# Mutating a minibinder against a cupin domain-containing protein

The target was a cupin domain-containing protein from Alphaproteobacteria.

Target sequence: MCNTTPPAPDVAAIGTKMLENNRIRVTEWRFKKKGDSTGWHKHEYDYVVVPLFTGILEIETPDKGRISWPVENGIPYTREANTEHDVINGNDFECAFIEVELLEPPQKK

Starting binder sequence: SARAQAEAELDAFMRETSPQMRAFGAELARIRAEPGGLSRSNPRFRRFMDSLSLLPESHERRMVELLEILMQ

A model of the two together, with the target as the first chain:
Amino acid sequence: MCNTTPPAPDVAAIGTKMLENNRIRVTEWRFKKKGDSTGWHKHEYDYVVVPLFTGILEIETPDKGRISWPVENGIPYTREANTEHDVINGNDFECAFIEVELLEPPQKK
Amino acid sequence: SARAQAEAELDAFMRETSPQMRAFGAELARIRAEPGGLSRSNPRFRRFMDSLSLLPESHERRMVELLEILMQ
Repeated sequence: MCNTTPPAPDVAAIGTKMLENNRIRVTEWRFKKKGDSTGWHKHEYDYVVVPLFTGILEIETPDKGRISWPVENGIPYTREANTEHDVINGNDFECAFIEVELLEPPQKK
Repeated sequence: SARAQAEAELDAFMRETSPQMRAFGAELARIRAEPGGLSRSNPRFRRFMDSLSLLPESHERRMVELLEILMQ
């Protein structure tokens, strides 16, 4: 009848743990080619991203579909815990960013 | 003109607010150079507009205000 099984995610981004202590965890995410992605995931902690490139991250989101997030090399930004998305290399070159997770549970306001 | 003023204000806002907003300025300039430009028929412009929801509320509001004057 309806054969709409989604294709397997194209999970090719390479995560490398750079350092960790009881307060932070630092991971490099590297995307060798356009279309490589982290796969759909949900963040447990608040985190900072430091891009190692200038270009575009394509982001699949639960409520806005695919968006294009422009970044500049070395200019950080933050995201809150419970962000859920798939991050995709939108460039025609290899790119990477550093992810610094703050290993403290989100505080209630 | 209202459009010329909105362009100047948008350029200044993206240039002067933060380094992150400069990245948005660079992408917007690339979109303007495409066929379709700042129109809803341009998929790259639609994705750009959707990405504004991830900015702080005051930044999103300012960007939308100015882009609504400029979009086709």

All structures here were predicted, and every verdict on binding was computed from them rather than measured.

Round 1. The models suggested that mutating binder serine 51 to arginine and leucine 54 to glutamine loosened binding relative to the starting design. Both positions lay in helix 3. Neither design could be placed reliably on the target, so no contact explained the decline. The starting design remained the incumbent.

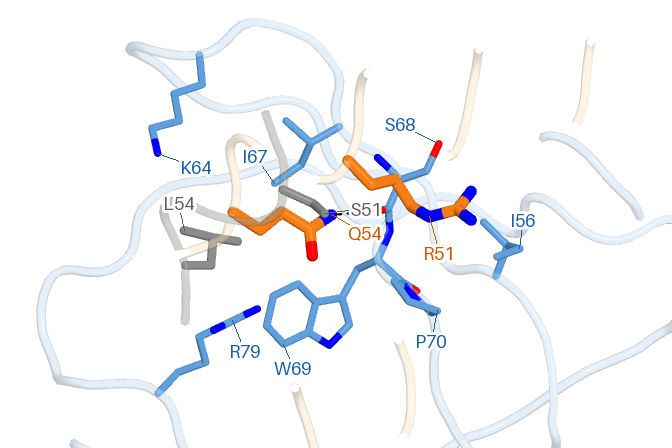
Serine 51 to arginine and leucine 54 to glutamine near target Ile67 and Trp69, with old side chains gray, new ones orange and target residues blue. The close-ups each come from a single predicted structure, whose polar contacts are dashed; the discussion ignores those that don't recur across predictions.

Round 2. Changing alanine 23 to valine and leucine 55 to glutamine raised predicted affinity. A defined binding pose emerged, in which Val23 on helix 2 nestled against target Pro70, Val71, Glu72 and Ile75, while Gln55, in a loop, lay against target Trp69. Valine's branched hydrocarbon plausibly suited that largely nonpolar patch, although the pairing left individual credit open. Both mutations entered the incumbent.

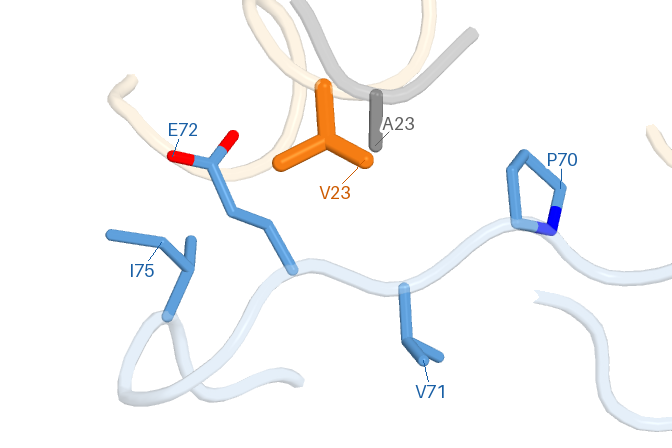
Alanine 23 to valine beside target Pro70, Val71, Glu72 and Ile75.

Round 3. As far as predicted binding went, phenylalanine 24 to leucine was strongly detrimental. Phe24, on helix 2, had rested on target Trp69 and Pro70, and with leucine the pose became uncertain. At this stage the interface may have depended on the aromatic ring's broader surface. The incumbent kept Phe24.

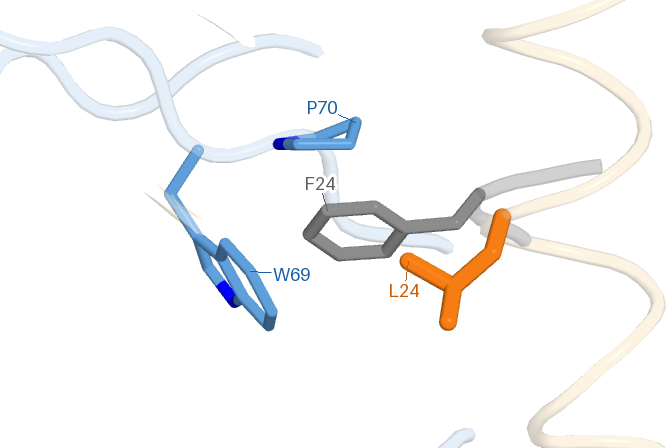
Phenylalanine 24 to leucine beside target Trp69 and Pro70.

Round 4. Aspartate 50 to asparagine with serine 51 to glycine amounted to a large predicted improvement. In helix 3, Asn50 kept aspartate's contact with target Ile67 and also reached target Lys64, whereas Gly51 only grazed target Ile67 and Trp69, which serine had pressed against. Binder Leu54 now met target Lys64, and binder Gln55 left target Trp69 to hydrogen-bond with target Thr83. Shedding a charge and a side chain may have let the helix settle better. Both mutations were carried forward.

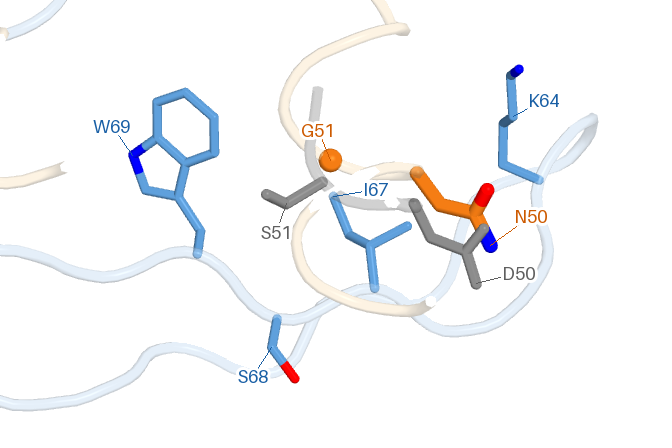
Aspartate 50 to asparagine and serine 51 to glycine near target Lys64, Ile67 and Trp69.

Round 5. Leucine 52 to valine together with glutamine 55 to asparagine disfavored binding in the model. Position 52, in helix 3, only brushed target Trp69 with either side chain. Gln55 had hydrogen-bonded to target Thr83 and the backbone of target Glu80, but Asn55, one carbon shorter, merely skimmed Glu80. Lost reach was a likely contributor, and the incumbent stood.

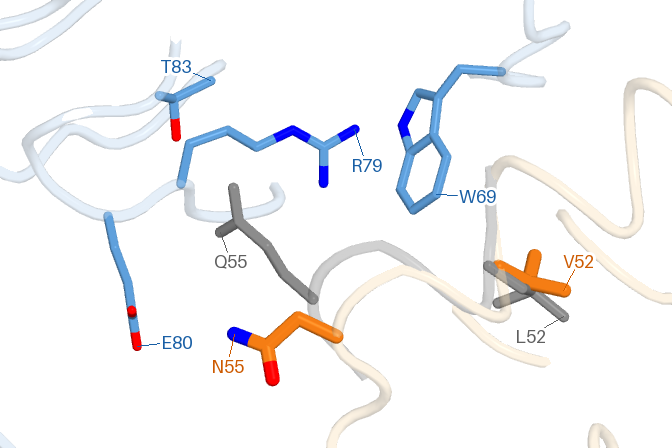
Leucine 52 to valine and glutamine 55 to asparagine near target Trp69, Glu80 and Thr83.

Round 6. The modeled complex suggested that phenylalanine 24 to leucine plus phenylalanine 48 to leucine greatly weakened binding compared with the incumbent. Phe24 had leaned on target Trp69, while Leu24 made only glancing contact with target Pro70. In helix 3, Leu48 still met Pro70 as Phe48 had. Removing two rings may have thinned the nonpolar interface or disturbed the binder's own packing. Neither mutation was kept.

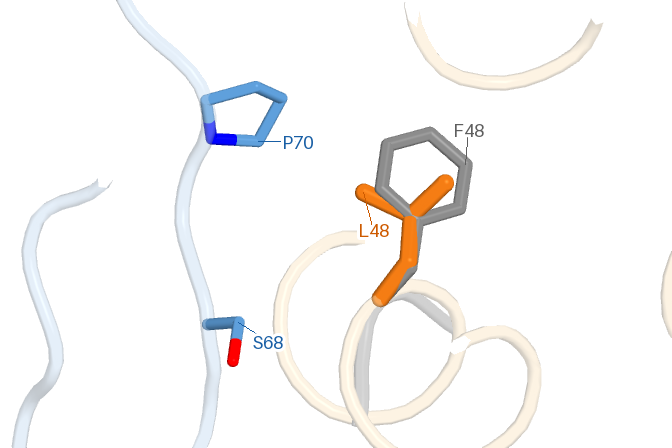
Phenylalanine 48 to leucine near target Ser68 and Pro70.

Round 7. Mutating valine 23 to arginine and asparagine 50 to glutamate sharply lowered predicted affinity. Val23 had occupied the target patch from Pro70 to Ile75, and Asn50 had touched target Lys64 and Ile67, but the variant had no dependable pose. Long, charged side chains probably fitted poorly at one or both sites. The incumbent was unchanged.

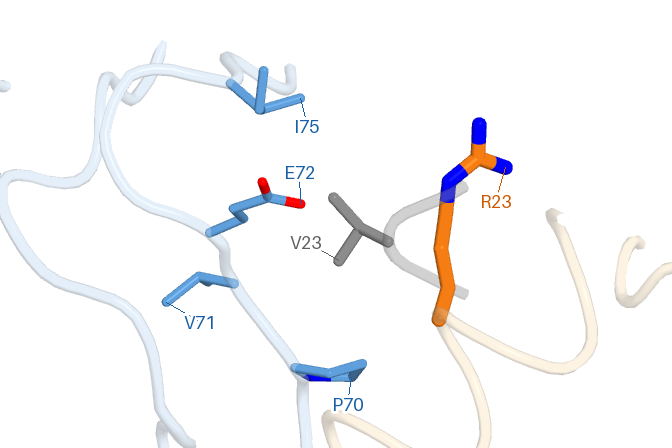
Valine 23 to arginine, with the variant laid onto the earlier pose beside target Pro70, Val71, Glu72 and Ile75.

Round 8. For predicted binding, leucine 70 to valine was roughly neutral. This binder position in helix 4 made no lasting target contact with either residue, which probably explained the tolerance. Elsewhere, binder Gln55 traded its hydrogen bond with target Thr83 for one with target Arg79 and touched target Trp69, without evident benefit. The incumbent retained Leu70.

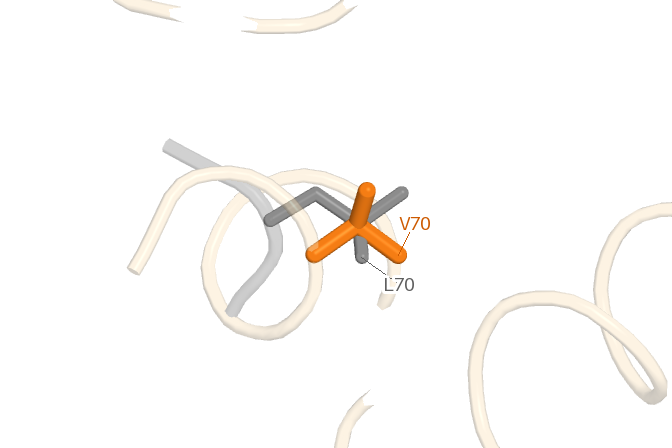
Leucine 70 to valine, with no target residue close enough to be drawn.

Round 9. The computed verdict on proline 19 to tyrosine was a major setback. Pro19, in helix 2, had sat against target Ile75, and the tyrosine variant could not be positioned with confidence. Proline's compact, rigid ring may have both fitted that contact and shaped the local backbone. Pro19 stayed.

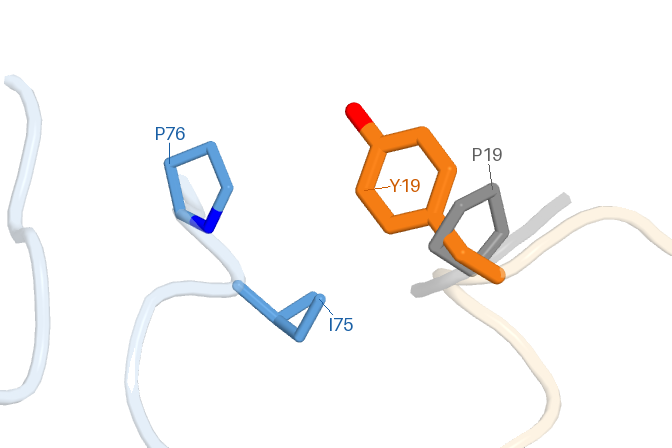
Proline 19 to tyrosine near target Ile75 and Pro76.

Round 10. Glutamine 55 to leucine, a return to the starting residue, favored binding in the prediction. The loop gave up its hydrogen bonds to target Glu80 and Thr83, and Leu55 settled on target Trp69. Binder Asn50 gained a hydrogen bond to the backbone of target Arg66, binder Phe24 replaced Phe48 against target Pro70, and binder Ser53 replaced Leu54 against target Lys64. Covering the tryptophan ring was apparently worth more than the lost polar contacts, which also hinted that valine had driven the gain in round 2. Leu55 joined the incumbent.

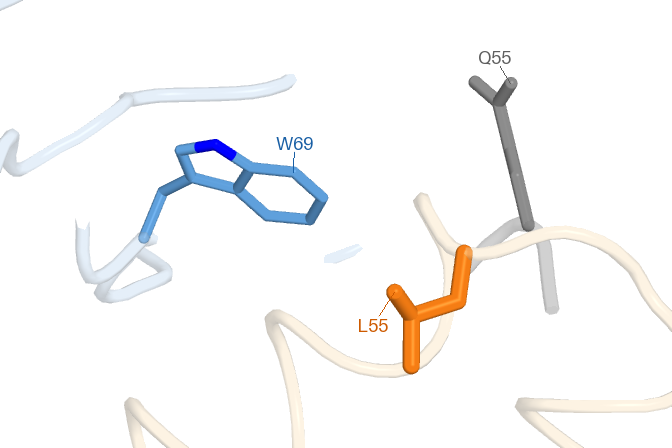
Glutamine 55 to leucine beside target Trp69, with the old binder laid onto the new pose.

Round 11. Modeling indicated that valine 23 to methionine with asparagine 50 to proline loosened binding markedly. With no trustworthy pose, neither Val23's snug contacts nor Asn50's bond to target Arg66 could be traced. Methionine is nonpolar but longer and more flexible than valine, while proline cannot donate a hydrogen bond and tends to kink a helix. Either could have been responsible, and both were discarded.

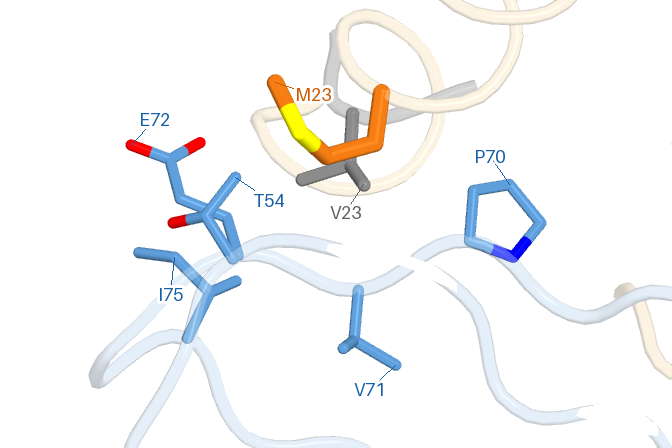
Valine 23 to methionine near target Pro70, Val71, Glu72 and Ile75.

Round 12. Changing phenylalanine 24 to leucine and phenylalanine 48 to valine cut predicted affinity steeply. Phe24 had covered target Trp69 and Pro70, whereas Phe48 had only brushed target Ser68, and the variant lost its defined pose. As in round 6, shrinking both side chains may have removed support within the binder as well as at the interface. The incumbent held.

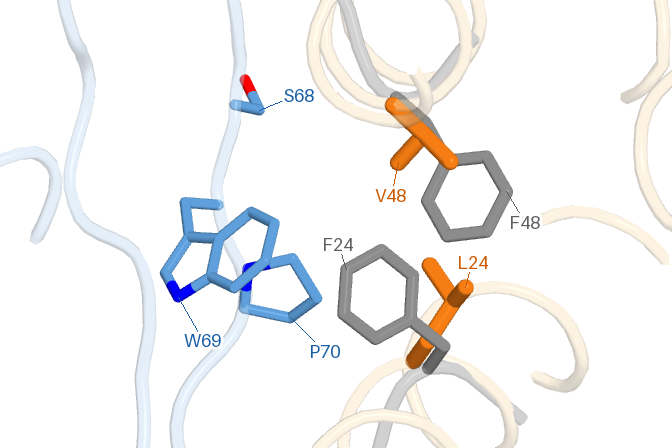
Phenylalanine 24 to leucine and phenylalanine 48 to valine, with the variant laid onto the earlier pose near target Ser68, Trp69 and Pro70.

Round 13. In terms of modeled binding, phenylalanine 24 to tyrosine was highly detrimental. Tyr24 still lay on target Trp69 and Pro70, and binder Gln20 gained contact with Trp69 and a hydrogen bond to the Pro70 backbone. However, binder Leu55 left Trp69, and binder Asn50 lost its bond to target Arg66. The added hydroxyl may have been awkward in this nonpolar site, shifting the binder. Tyrosine was not adopted.

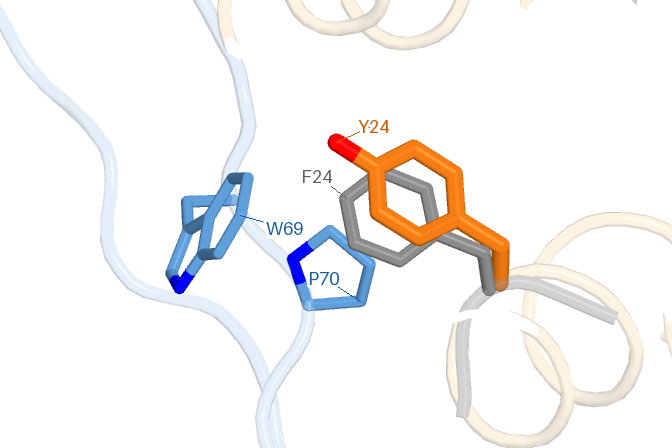
Phenylalanine 24 to tyrosine beside target Trp69 and Pro70.

Round 14. Leucine 55 to asparagine came out as a large predicted setback. Asn55 abandoned target Trp69 and only skimmed target Thr78 and Arg79. Binder Leu54 also lost Trp69, Ser53 lost target Lys64, and Asn50 lost its bond to target Arg66, although Phe48 regained target Pro70. Asparagine seemed to offer neither leucine's nonpolar surface nor glutamine's reach. The incumbent kept Leu55.

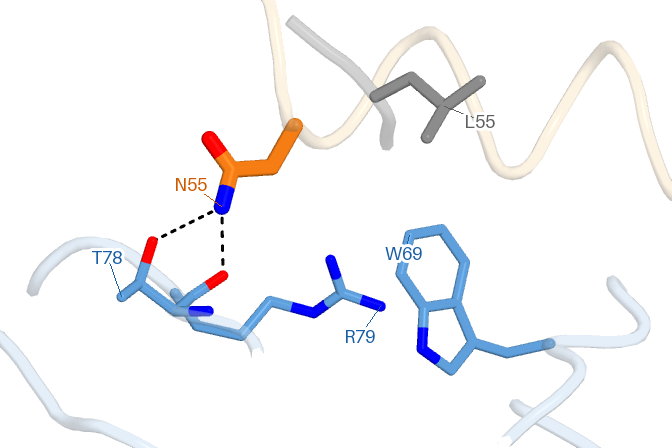
Leucine 55 to asparagine near target Trp69, Thr78 and Arg79.

Round 15. Phenylalanine 24 to leucine, this time alone on the current incumbent, favored predicted binding. Leu24 preserved the contacts with target Trp69 and Pro70, and binder Gln20 now reached Trp69 too. Unlike in round 3, the binder carried Asn50, Gly51 and Leu55, and unlike in round 12, it retained Phe48. With that support, a smaller nonpolar side chain may have allowed a closer fit. Leu24 was carried forward.

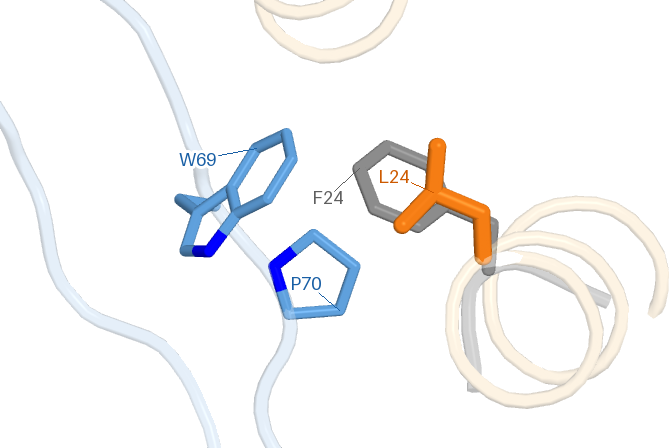
Phenylalanine 24 to leucine beside target Trp69 and Pro70.

Round 16. The model suggested that proline 19 to tyrosine left binding much looser than the incumbent's. Unlike in round 9, a pose survived, and Tyr19 touched target Ile75 as proline had. Nearby, though, binder Arg22 lost its salt bridge to target Glu72, perhaps because the bulky ring displaced this part of helix 2. Proline was retained.

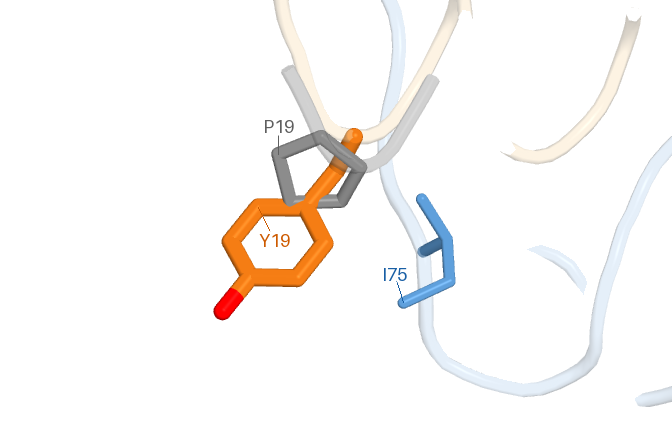
Proline 19 to tyrosine beside target Ile75.

Round 17. Mutating arginine 22 to leucine and leucine 24 to alanine greatly reduced computed affinity. The first removed the positive charge paired with target Glu72, and the second removed most of the side chain covering target Trp69 and Pro70. The pose became unreliable, and the two losses could not be weighed separately. Neither mutation was kept.

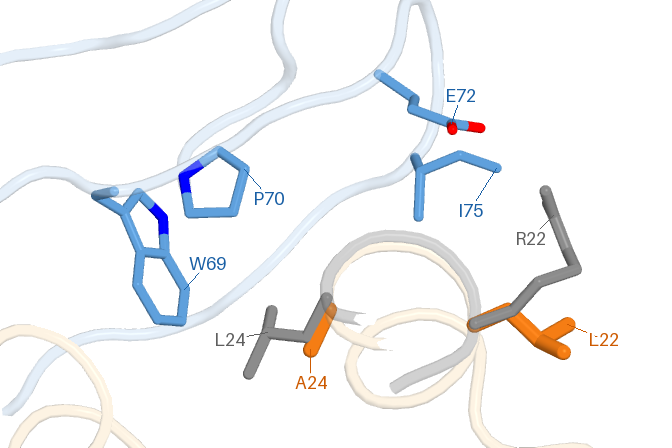
Arginine 22 to leucine and leucine 24 to alanine near target Trp69, Pro70, Glu72 and Ile75.

Round 18. As for predicted binding, arginine 22 to lysine with leucine 24 to tyrosine was strongly detrimental. Lys22 kept the charge but made no stable target contact, perhaps because it lacked arginine's reach and broad hydrogen-bonding tip. Tyr24 still met target Trp69 and Pro70, but binder Asn50 lost its bond to target Arg66, as in round 13. Tyrosine alone had been costly there, so lysine's share remained unclear. The incumbent stood.

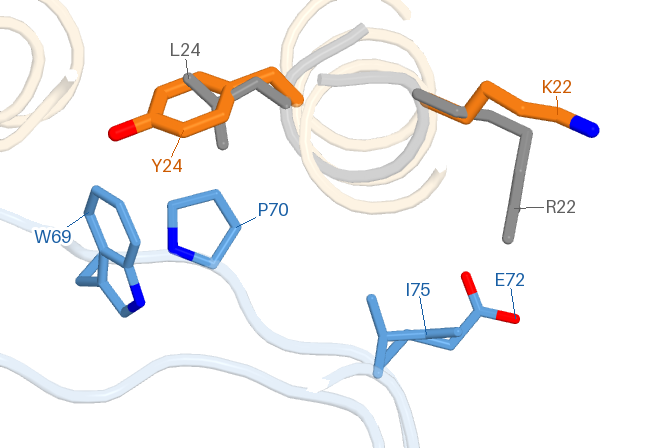
Arginine 22 to lysine and leucine 24 to tyrosine near target Trp69, Pro70, Glu72 and Ile75.

Round 19. The modeled result for leucine 24 to isoleucine was a setback. Ile24 touched target Trp69 and Pro70 just as leucine had, yet the bond from binder Asn50 to target Arg66 disappeared. Branching closer to the backbone may have changed how the helices sat on the target. Leu24 stayed.

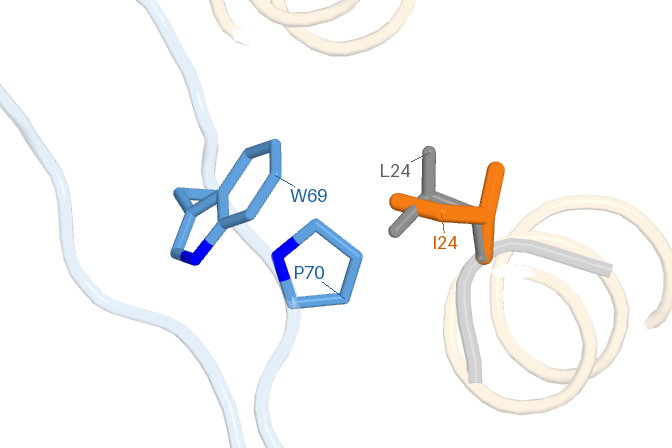
Leucine 24 to isoleucine beside target Trp69 and Pro70.

The best design overall came from round 15. It combined alanine 23 to valine, phenylalanine 24 to leucine, aspartate 50 to asparagine and serine 51 to glycine, and was predicted to bind far better than the start, with a well-defined interface.

Final binder sequence: SARAQAEAELDAFMRETSPQMRVLGAELARIRAEPGGLSRSNPRFRRFMNGLSLLPESHERRMVELLEILMQ

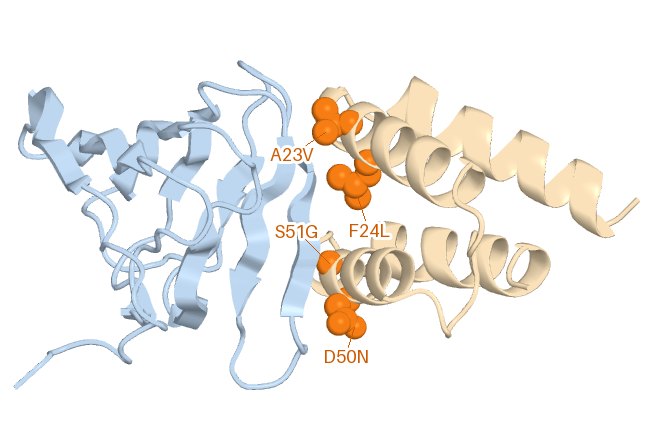
The final complex, with the target pale blue, the binder pale orange and side chains that differ from the start as orange spheres.

The predictions favored nonpolar cover for the target strand bearing Ile67, Trp69 and Pro70, and for the nearby Ile75. Binder Leu24, Leu54 and Leu55 gathered around Trp69, helped by Gln20, while binder Glu27 lay against Pro70. Compact side chains suited the target's Ile75 end, with proline at binder position 19 and valine at 23. Position 24 was sensitive to both shape and context, preferring leucine only with Asn50, Gly51, Leu55 and Phe48 all in place.

Polar contacts flanked this patch. Binder Arg22 paired with target Glu72. Binder Arg47, never varied, formed a salt bridge with target Glu58 and hydrogen bonds with target Ser68, despite lying near the like charge of target Arg66. Neutral Asn50, introduced alongside Gly51, bonded to the Arg66 backbone, and loss of that bond accompanied several predicted declines.

The models argued against tyrosine at binder positions 19 and 24, isoleucine at 24, and polar residues at 55, especially asparagine. On the weaker evidence of paired mutations, they also discouraged long side chains at 23, glutamate or proline at 50, alanine at 24, replacing Arg22 and shrinking Phe48.